A nanobody against a cyclase, round by round

A methionine on one of the target's helices sat in the middle of the site, with a lysine-bearing loop just before it and a tryptophan on another helix nearby. The target was a cyclase, or possibly one domain of it, and the binder was a 125-residue nanobody.

Target sequence: MFTLQIEHGIKDFGMWKSAYDADPLGREASGVRAERVFRPVGEEHYVVLDLDFATQAEAEQFLGRLKAQVWSAPSVSPALAGGPKTRIVEQLIASRQSQ

Starting nanobody: QVQLVESGGGSVQAGGSLRLSCAASGQTLSSYVNGWFRQAPGKEREGVAALFYRYGRTYYADSVKGRFTVSLDNAKNTVYLQMNSLKPEDTALYYCAAMSLSGLSGGGEDSDDYWGQGTQVTVSA

Folding the sequences together gives this model.
Amino acid sequence: MFTLQIEHGIKDFGMWKSAYDADPLGREASGVRAERVFRPVGEEHYVVLDLDFATQAEAEQFLGRLKAQVWSAPSVSPALAGGPKTRIVEQLIASRQSQ
Amino acid sequence: QVQLVESGGGSVQAGGSLRLSCAASGQTLSSYVNGWFRQAPGKEREGVAALFYRYGRTYYADSVKGRFTVSLDNAKNTVYLQMNSLKPEDTALYYCAAMSLSGLSGGGEDSDDYWGQGTQVTVSA
């Protein structure tokens, strides 16, 4: 289990949610198995997002598509101006609370 | 490189209608997410409506659903906000914005977002 962790600022949650729901890259078709959207406590203009994948390759491919098609900058790296922060993590310990 | 000019604001009595316009020079507005925001005195700016032209989607804040309609006239490169059944609580400074998806997500290194200067809407009882 691999999770693509994303966090970034937003101008308005409703507008962001509408764009997120449009699903321009096709999250399910790209291998996203579960998604969780969070707000840092007290931060109305920020989101934290977890996208779960079965494989590292699926997570990396989806992140590459996000950078190229959603977050792309014409001539300069998107990461320079405080753009989205991303990390891909591997699950090492699973929950034991399943029945 | 995109300049946005709002117009159509003014004073109206409750129940009335106004049509805001946001005319663009430079880039074609259909390539952007076209949004309307408003800010009342002492309040934070809030999103009101957005047109996701390339996705065929619209967004409306709950407070304006059924009363406001956003549209784009490509020939005039102009976005409209039709405001019907206006209420005193709609009184605010209204801004149009042309935003990229990266601008909505806080991504993108450049501000591909362009903002108008705002137009005042005042709704009296």
């Amino acid at each position: 289990m691999f999770t693509l962790q994303i966090e970034h600022g937003i101008k308005d949650f409703g507008m962001w949610k509408s764009a997120y729901d449009a699903d321009p890259l096709g999250r399910e078709a790209s291998g996203v198995r579960a998604e969780r959207v969070f707000r840092p406590v007290g931060e109305e203009h920020y989101v934290v997002l977890d996208l779960d994948f079965a494989t590292q390759a699926e997570a990396e491919q989806f992140l590459g598509r996000l950078k190229a098609q959603v977050w792309s900058a014409p001539s300069v790296s998107p990461a320079l101006a405080g753009g989205p922060k991303t990390r891909i993590v591997e699950q090492l310990i699973a929950s034991r609370q399943s029945q | 490189q995109v300049q946005l000019v709002e117009s159509g604001g003014g004073s109206v009595q409750a129940g009335g209608s106004l049509r805001l316009s946001c005319a663009a020079s430079g880039q074609t507005l259909s390539s952007y997410v076209n949004g309307w925001f408003r800010q009342a005195p002492g309040k934070e700016r809030e999103g009101v409506a957005a047109l996701f032209y390339r996705y065929g989607r619209t967004y409306y804040a709950d407070s304006v659903k059924g009363r406001f309609t956003v549209s784009l006239d490509n020939a005039k490169n102009t976005v409209y906000l039709q405001m019907n059944s206006l209420k005193p609580e709609d009184t605010a400074l209204y801004y149009c914005a042309a935003m990229s998806l990266s601008g909505l997500s806080g991504g993108g290194e450049d501000s591909d977002d362009y903002w108008g200067q705002g137009t005042q809407v005042t709704v009296s009882a």

All structures here, and every gain, loss or tie in binding, came from computation rather than measurement. Numbering runs sequentially along each chain, not by an antibody scheme. Each round made replacements in the parent sequence, the best binder up to that point.

At the start, the binder's F37, A50, Y59 and L104 surrounded target M15. CDR2 lay along the target helix, while CDR3 reached target H8, K11 and W71, with D113 forming a salt bridge to K11.

The first round combined F52Y in CDR2 with S105T in CDR3. F52 had rested on target S18 and A19, and S105 had lain against target H8 with a backbone hydrogen bond to it. Relative to the parent sequence, the pair was predicted to bind worse. Y52 added a hydrogen bond to the backbone of target M15, and T105 kept its bond but leaned toward target W16. These contacts did not explain the decline.

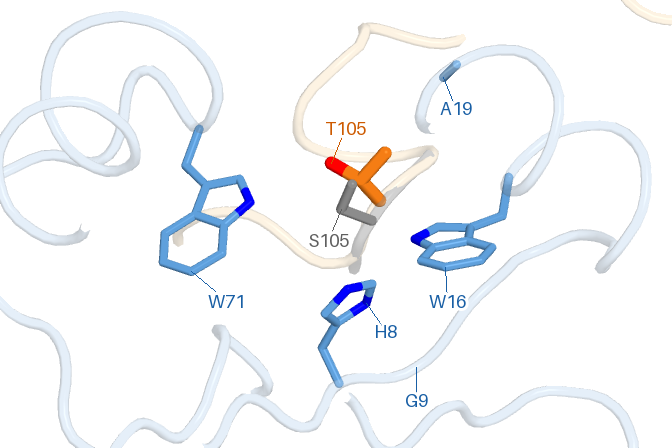
S105T, with the old side chain in gray, the new one in orange, and target residues including H8, W16 and W71 in blue. The close-ups each come from a single predicted structure, whose polar contacts are dashed; the discussion ignores those that don't recur across predictions.

Next came L104E and E109Q in CDR3. L104 had touched target M15, while E109 had no lasting contact. The predicted verdict was greatly reduced binding, and the variant could not be placed reliably. Putting a charge where leucine had met a nonpolar side chain was a plausible cause, though neither replacement was tested alone.

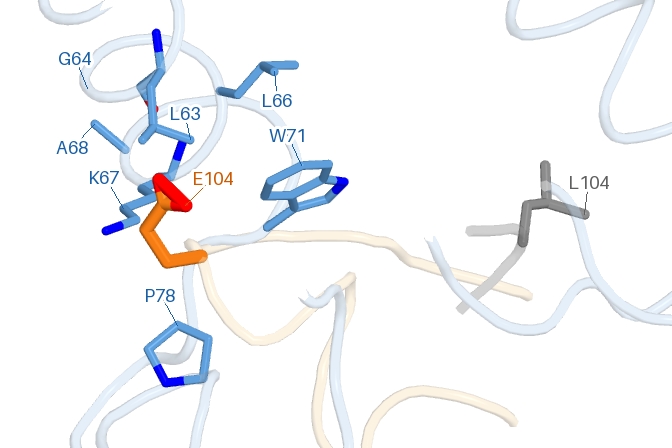
L104E laid onto the parent's pose, with target residues including L66, K67 and W71.

G108E added an acidic side chain at a CDR3 position with no consistent contact. With it, binding to the target was expected to be comparable. The glutamate only grazed target G82, apparently finding little to gain or disturb.

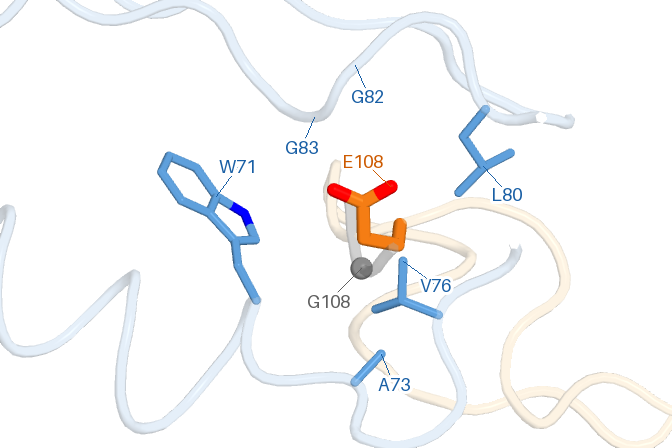
G108E with target L80, G82 and G83.

R57N and Y59N shortened two CDR2 side chains. R57 had lain against target D21 and A22, and Y59 across target G14, M15 and S18. Set against the parent sequence, the variant's predicted binding was far inferior. No dependable pose emerged. Small polar asparagines probably could not cover the helix as the longer residues had, though the loss could not be divided between them.

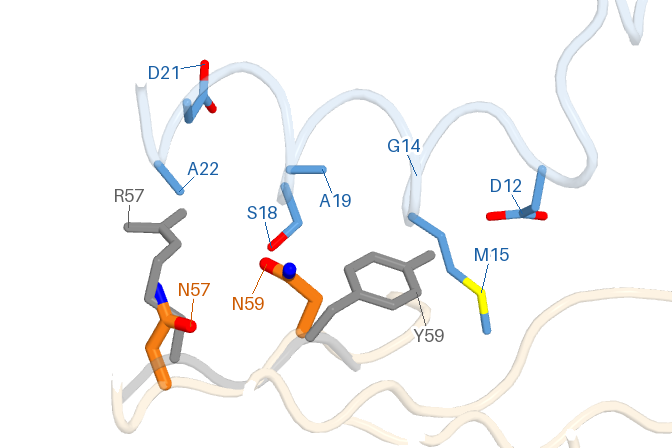
Y59N and R57N laid onto the parent's pose, with target G14, M15, S18, D21 and A22.

S105I placed a branched nonpolar residue where serine had touched target H8. Once it was introduced, the modelled interaction persisted about unaltered. Isoleucine kept the backbone bond and reached target W16, A19 and V70, while binder L104 moved from target M15 to A19. The new nonpolar contacts may have been offset by that rearrangement.

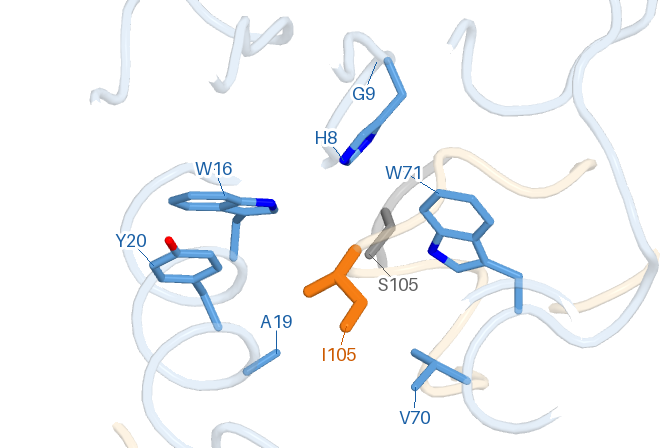
S105I with target H8, W16, A19 and V70.

L101V and S105D followed in CDR3. L101 had brushed target A19 and V70, and S105 still met target H8. The binder bearing both was predicted to underperform the parent sequence. Valine brushed only V70, and aspartate retained just the backbone bond. A charge beside nonpolar residues may have been costly, as may the shorter reach at 101.

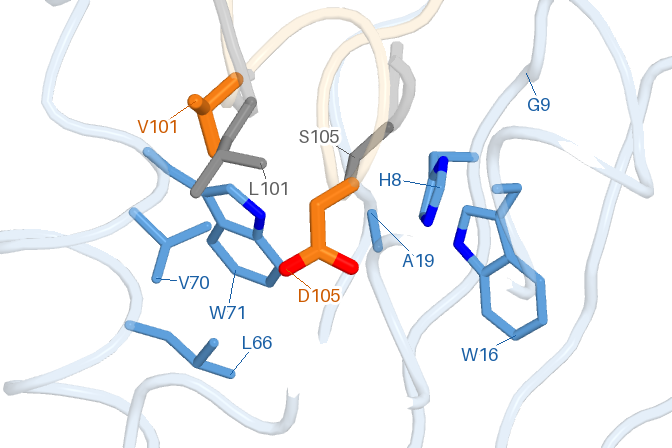
S105D and L101V with target H8, W16, A19 and V70.

The next round paired M99F, at a CDR3 residue lying against target K11, with S105L, at the serine bonded to target H8. Relative to the parent sequence, this variant was computed to bind about the same. F99 stayed on K11. L105 made backbone hydrogen bonds to target H8 and W71 and settled among target A19, Y20, P24 and V70. Binder L101 and S102 also gained contacts, but L104 left target M15 and framework W115 left target K11, so gains and losses may have cancelled.

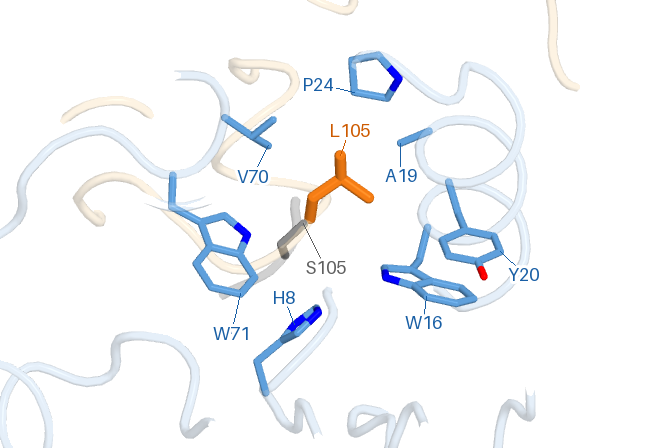
S105L with target H8, A19, Y20, P24, V70 and W71.

F52P replaced the CDR2 ring resting on target S18 and A19. The computed verdict was sharply reduced binding, with no trustworthy pose. Proline removed the aromatic surface and restricted the backbone, and either could have undone the fit against the helix.

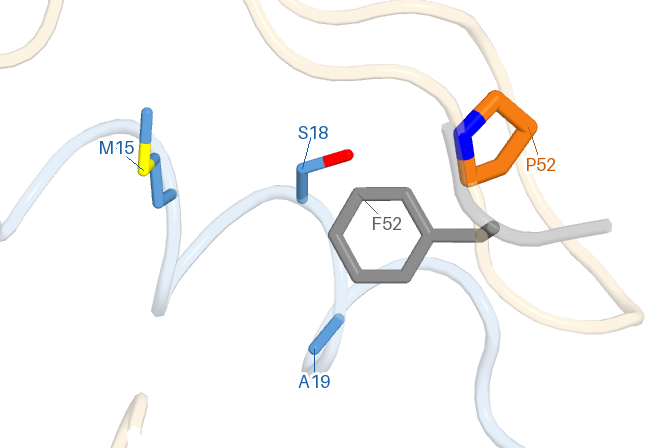
F52P with target M15, S18 and A19.

S102A and E109D came next in CDR3, where S102 had touched target W71 and E109 had no settled partner. With both made, binding was expected to be comparable. A102 stayed against W71, reached target A73 and formed a backbone-to-backbone hydrogen bond with target V70, while D109 remained unengaged. The serine hydroxyl appeared dispensable.

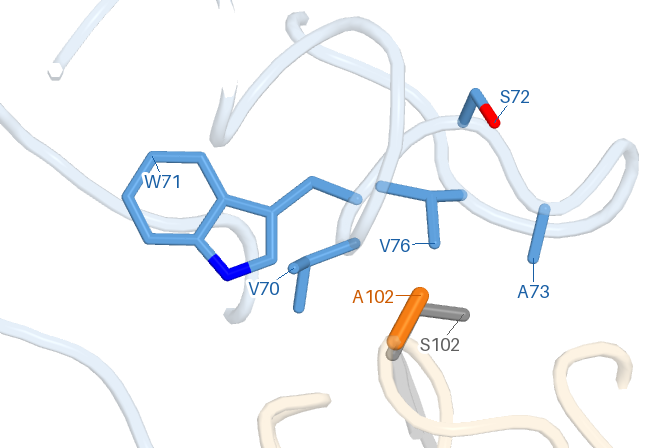
S102A with target V70, W71 and A73.

G103S altered a CDR3 glycine whose backbone had hydrogen-bonded to target K11. Set against the parent sequence, its predicted binding was superior. Serine also bonded to K11. Elsewhere, binder L101 settled onto target A19 and P24 and R57 formed a salt bridge with target D21, while L104 and S105 lost their packing with target M15 and H8, respectively. A small side chain may have steadied a flexible loop. G103S entered the parent sequence.

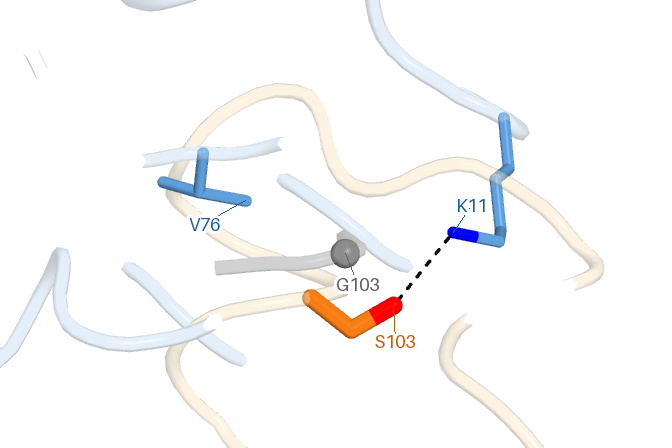
G103S with target K11 and V76.

S105L was then tried alone, at a serine now holding only its backbone bond to target H8. Once it was introduced, the modelled interaction strengthened, and it was kept. Leucine again nestled among target A19, Y20, P24 and V70, with backbone bonds to H8 and W71. Binder S102 gained a bond to the target V70 backbone, although the R57 salt bridge and a bond from G107 to target H8 disappeared. Filling this nonpolar patch probably helped. The earlier tie with leucine could have reflected either M99F or the absence of S103.

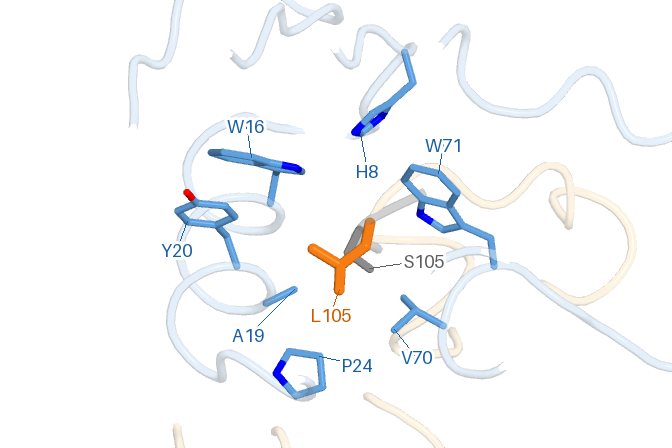
S105L with target H8, A19, Y20, P24, V70 and W71.

S102A returned alongside G107S in CDR3. S102 had been bonded to the target V70 backbone, and G107 had skimmed target W71. The binder bearing both was predicted to outperform the parent sequence, and both were carried forward. A102 lay against W71, and S107 lightly touched target H8 to I10, L80 and A81. Binder G108 gained a backbone-to-backbone bond with target G9 and D112 reached target L80, while framework E44 left target H45. CDR3 seemed better seated against the target's loops, though neither replacement could be credited alone.

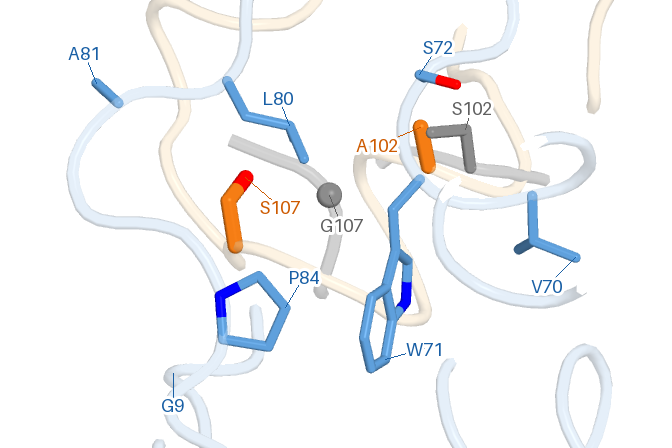
S102A and G107S with target G9, V70, W71, L80 and A81.

L101M and S103A changed the leucine on target A19 and P24 and the serine bonded to target K11. Relative to the parent sequence, the pair was predicted to bind better, and both were retained. Methionine kept the leucine's partners, while alanine only brushed target K11 and L80. Binder E109 and D112 gained contacts with target A81 and G82, including a hydrogen bond from D112 to the G82 backbone. The benefit may have come from this closer approach, and the serine's bond at 103 was evidently not essential.

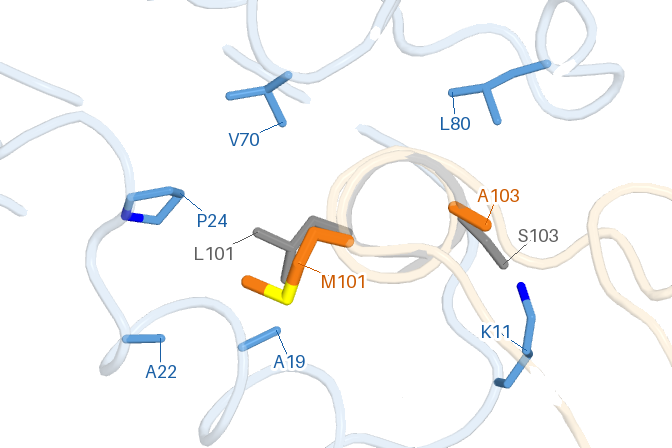
L101M and S103A with target K11, A19, P24 and L80.

Y55G in CDR2 was combined with G106H in CDR3. Y55 had covered target A22 and P24, and G106 had sat loosely among target H8, G9, W71 and the loop from L80 to P84. The predicted verdict was much reduced binding. G55 made no stable contact, while H106 pressed against H8, W71 and P84 and bonded to the W71 backbone. The pose shifted, and despite new bonds from binder E44 and R57, M101 and L104 lost their hold on target A19, and M101 on P24. Losing the tyrosine, crowding the glycine's space, or both could have been responsible.

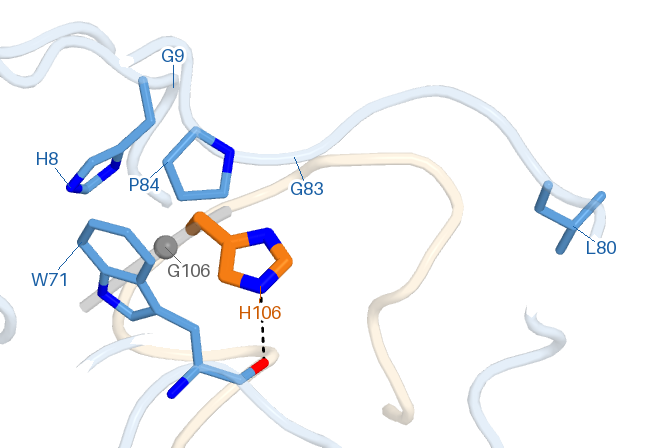
G106H with target H8, W71 and P84.

S111A removed a hydroxyl from a CDR3 residue that had just reached target A81. With this replacement, binding was expected to be comparable. Alanine made the same faint contact, suggesting a peripheral position. Binder S107 gained contact with target G82, and W115 took over from M99 against target K11. The parent sequence was unchanged.

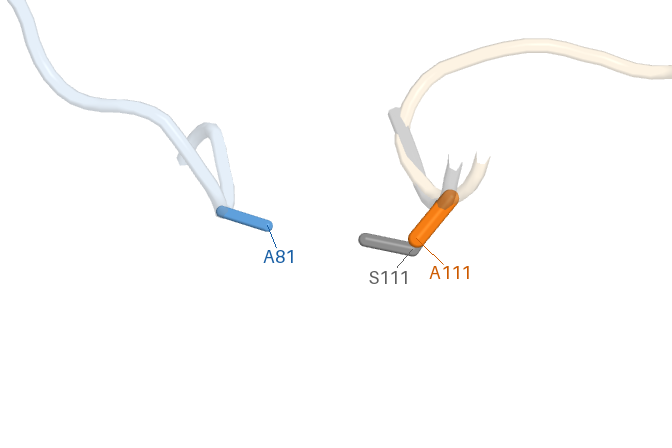
S111A with target A81.

A50T enlarged the CDR2 alanine lying against target M15. Set against the parent sequence, its computed binding was far inferior, and no reliable placement was found. The space beside the methionine was probably too tight for a branched, partly polar side chain.

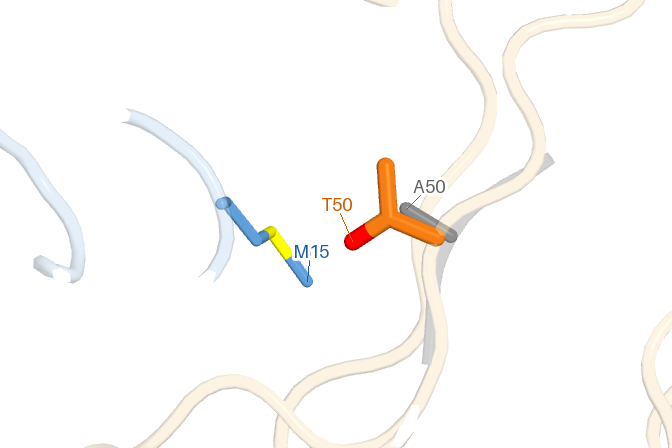
A50T laid onto the parent's pose, with target M15.

A103L enlarged the CDR3 alanine that had brushed target K11 and L80. Once it was introduced, the modelled interaction weakened. Leucine made only glancing contact with target K11, S75 and V76. Binder L105, E109 and W115 picked up contacts, but E109 left target G82, and D112 lost target L80 and its bond to the A81 backbone. Since serine and alanine had been accommodated, the extra bulk probably pushed CDR3 off this loop.

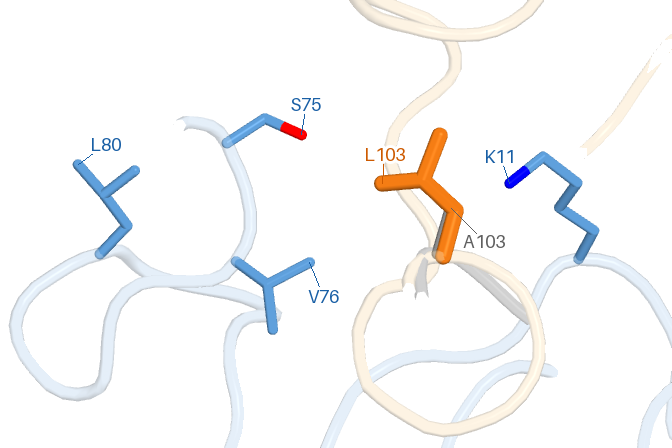
A103L with target K11, S75, V76 and L80.

S107H replaced a CDR3 serine that by now bonded through its backbone to target K11 and also to the backbone of target G82. The binder bearing it was predicted to underperform the parent sequence. Histidine lost those bonds and touched its neighbours only lightly, and binder E109 and D112 gave up the same contacts as in the previous round. The ring was probably too large for the space serine had occupied.

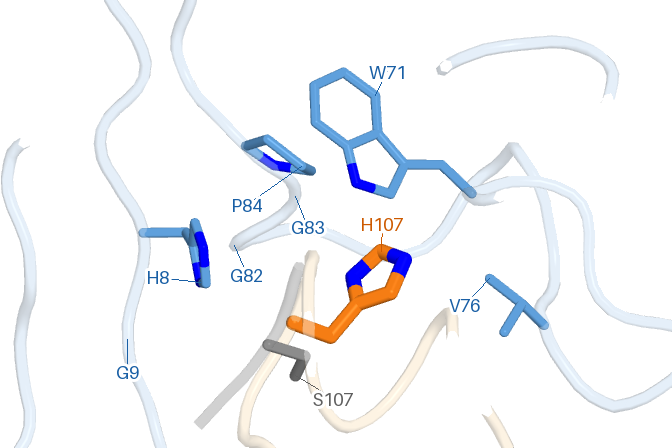
S107H with target H8, G9, W71, G82 and P84.

The best design was therefore the one reached with L101M and S103A. It differed from the start by L101M, S102A, G103A, S105L and G107S, all in CDR3, and was predicted to bind far better, with a confidently modelled interface.

Final nanobody: QVQLVESGGGSVQAGGSLRLSCAASGQTLSSYVNGWFRQAPGKEREGVAALFYRYGRTYYADSVKGRFTVSLDNAKNTVYLQMNSLKPEDTALYYCAAMSMAALLGSGEDSDDYWGQGTQVTVSA

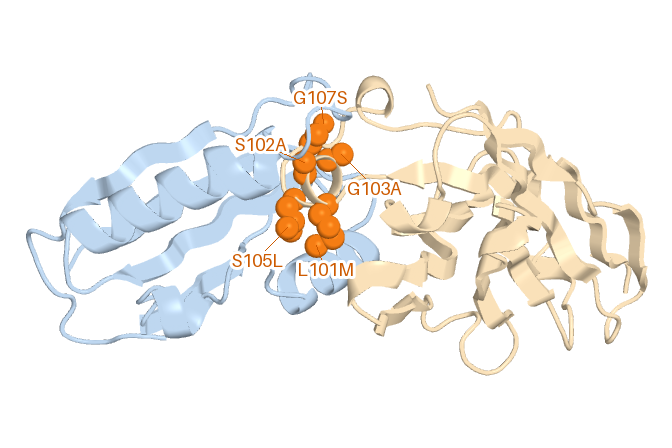
The whole final complex, with the target in pale blue, the binder in pale orange and the side chains that differ from the start as orange spheres.

Overall, the predictions favored a binder that enclosed target M15 with F37, a small A50 and Y59, and covered the rest of that helix with F52, Y55 and R57. They favored leucine at 105 in the nonpolar patch of target A19, Y20, P24 and V70, with nonpolar M101 and L104 alongside and A102 against target W71. Small residues suited 103 and 107, apparently letting G108 bond to target G9 and letting E109 and D112 reach the target loop from L80 to G82. Binder D113 supplied the countercharge to target K11, and the G47 backbone held target D12, though neither was varied. Positions 108 and 111 tolerated the replacements tried.

The clearest things to avoid, by these predictions, were threonine at 50, proline at 52 and bulk at 103 or 107. Acidic residues at 104 or 105, shortened side chains at 55, 57 or 59, and histidine at 106 also appeared unfavorable, but each was seen only in combination with another replacement.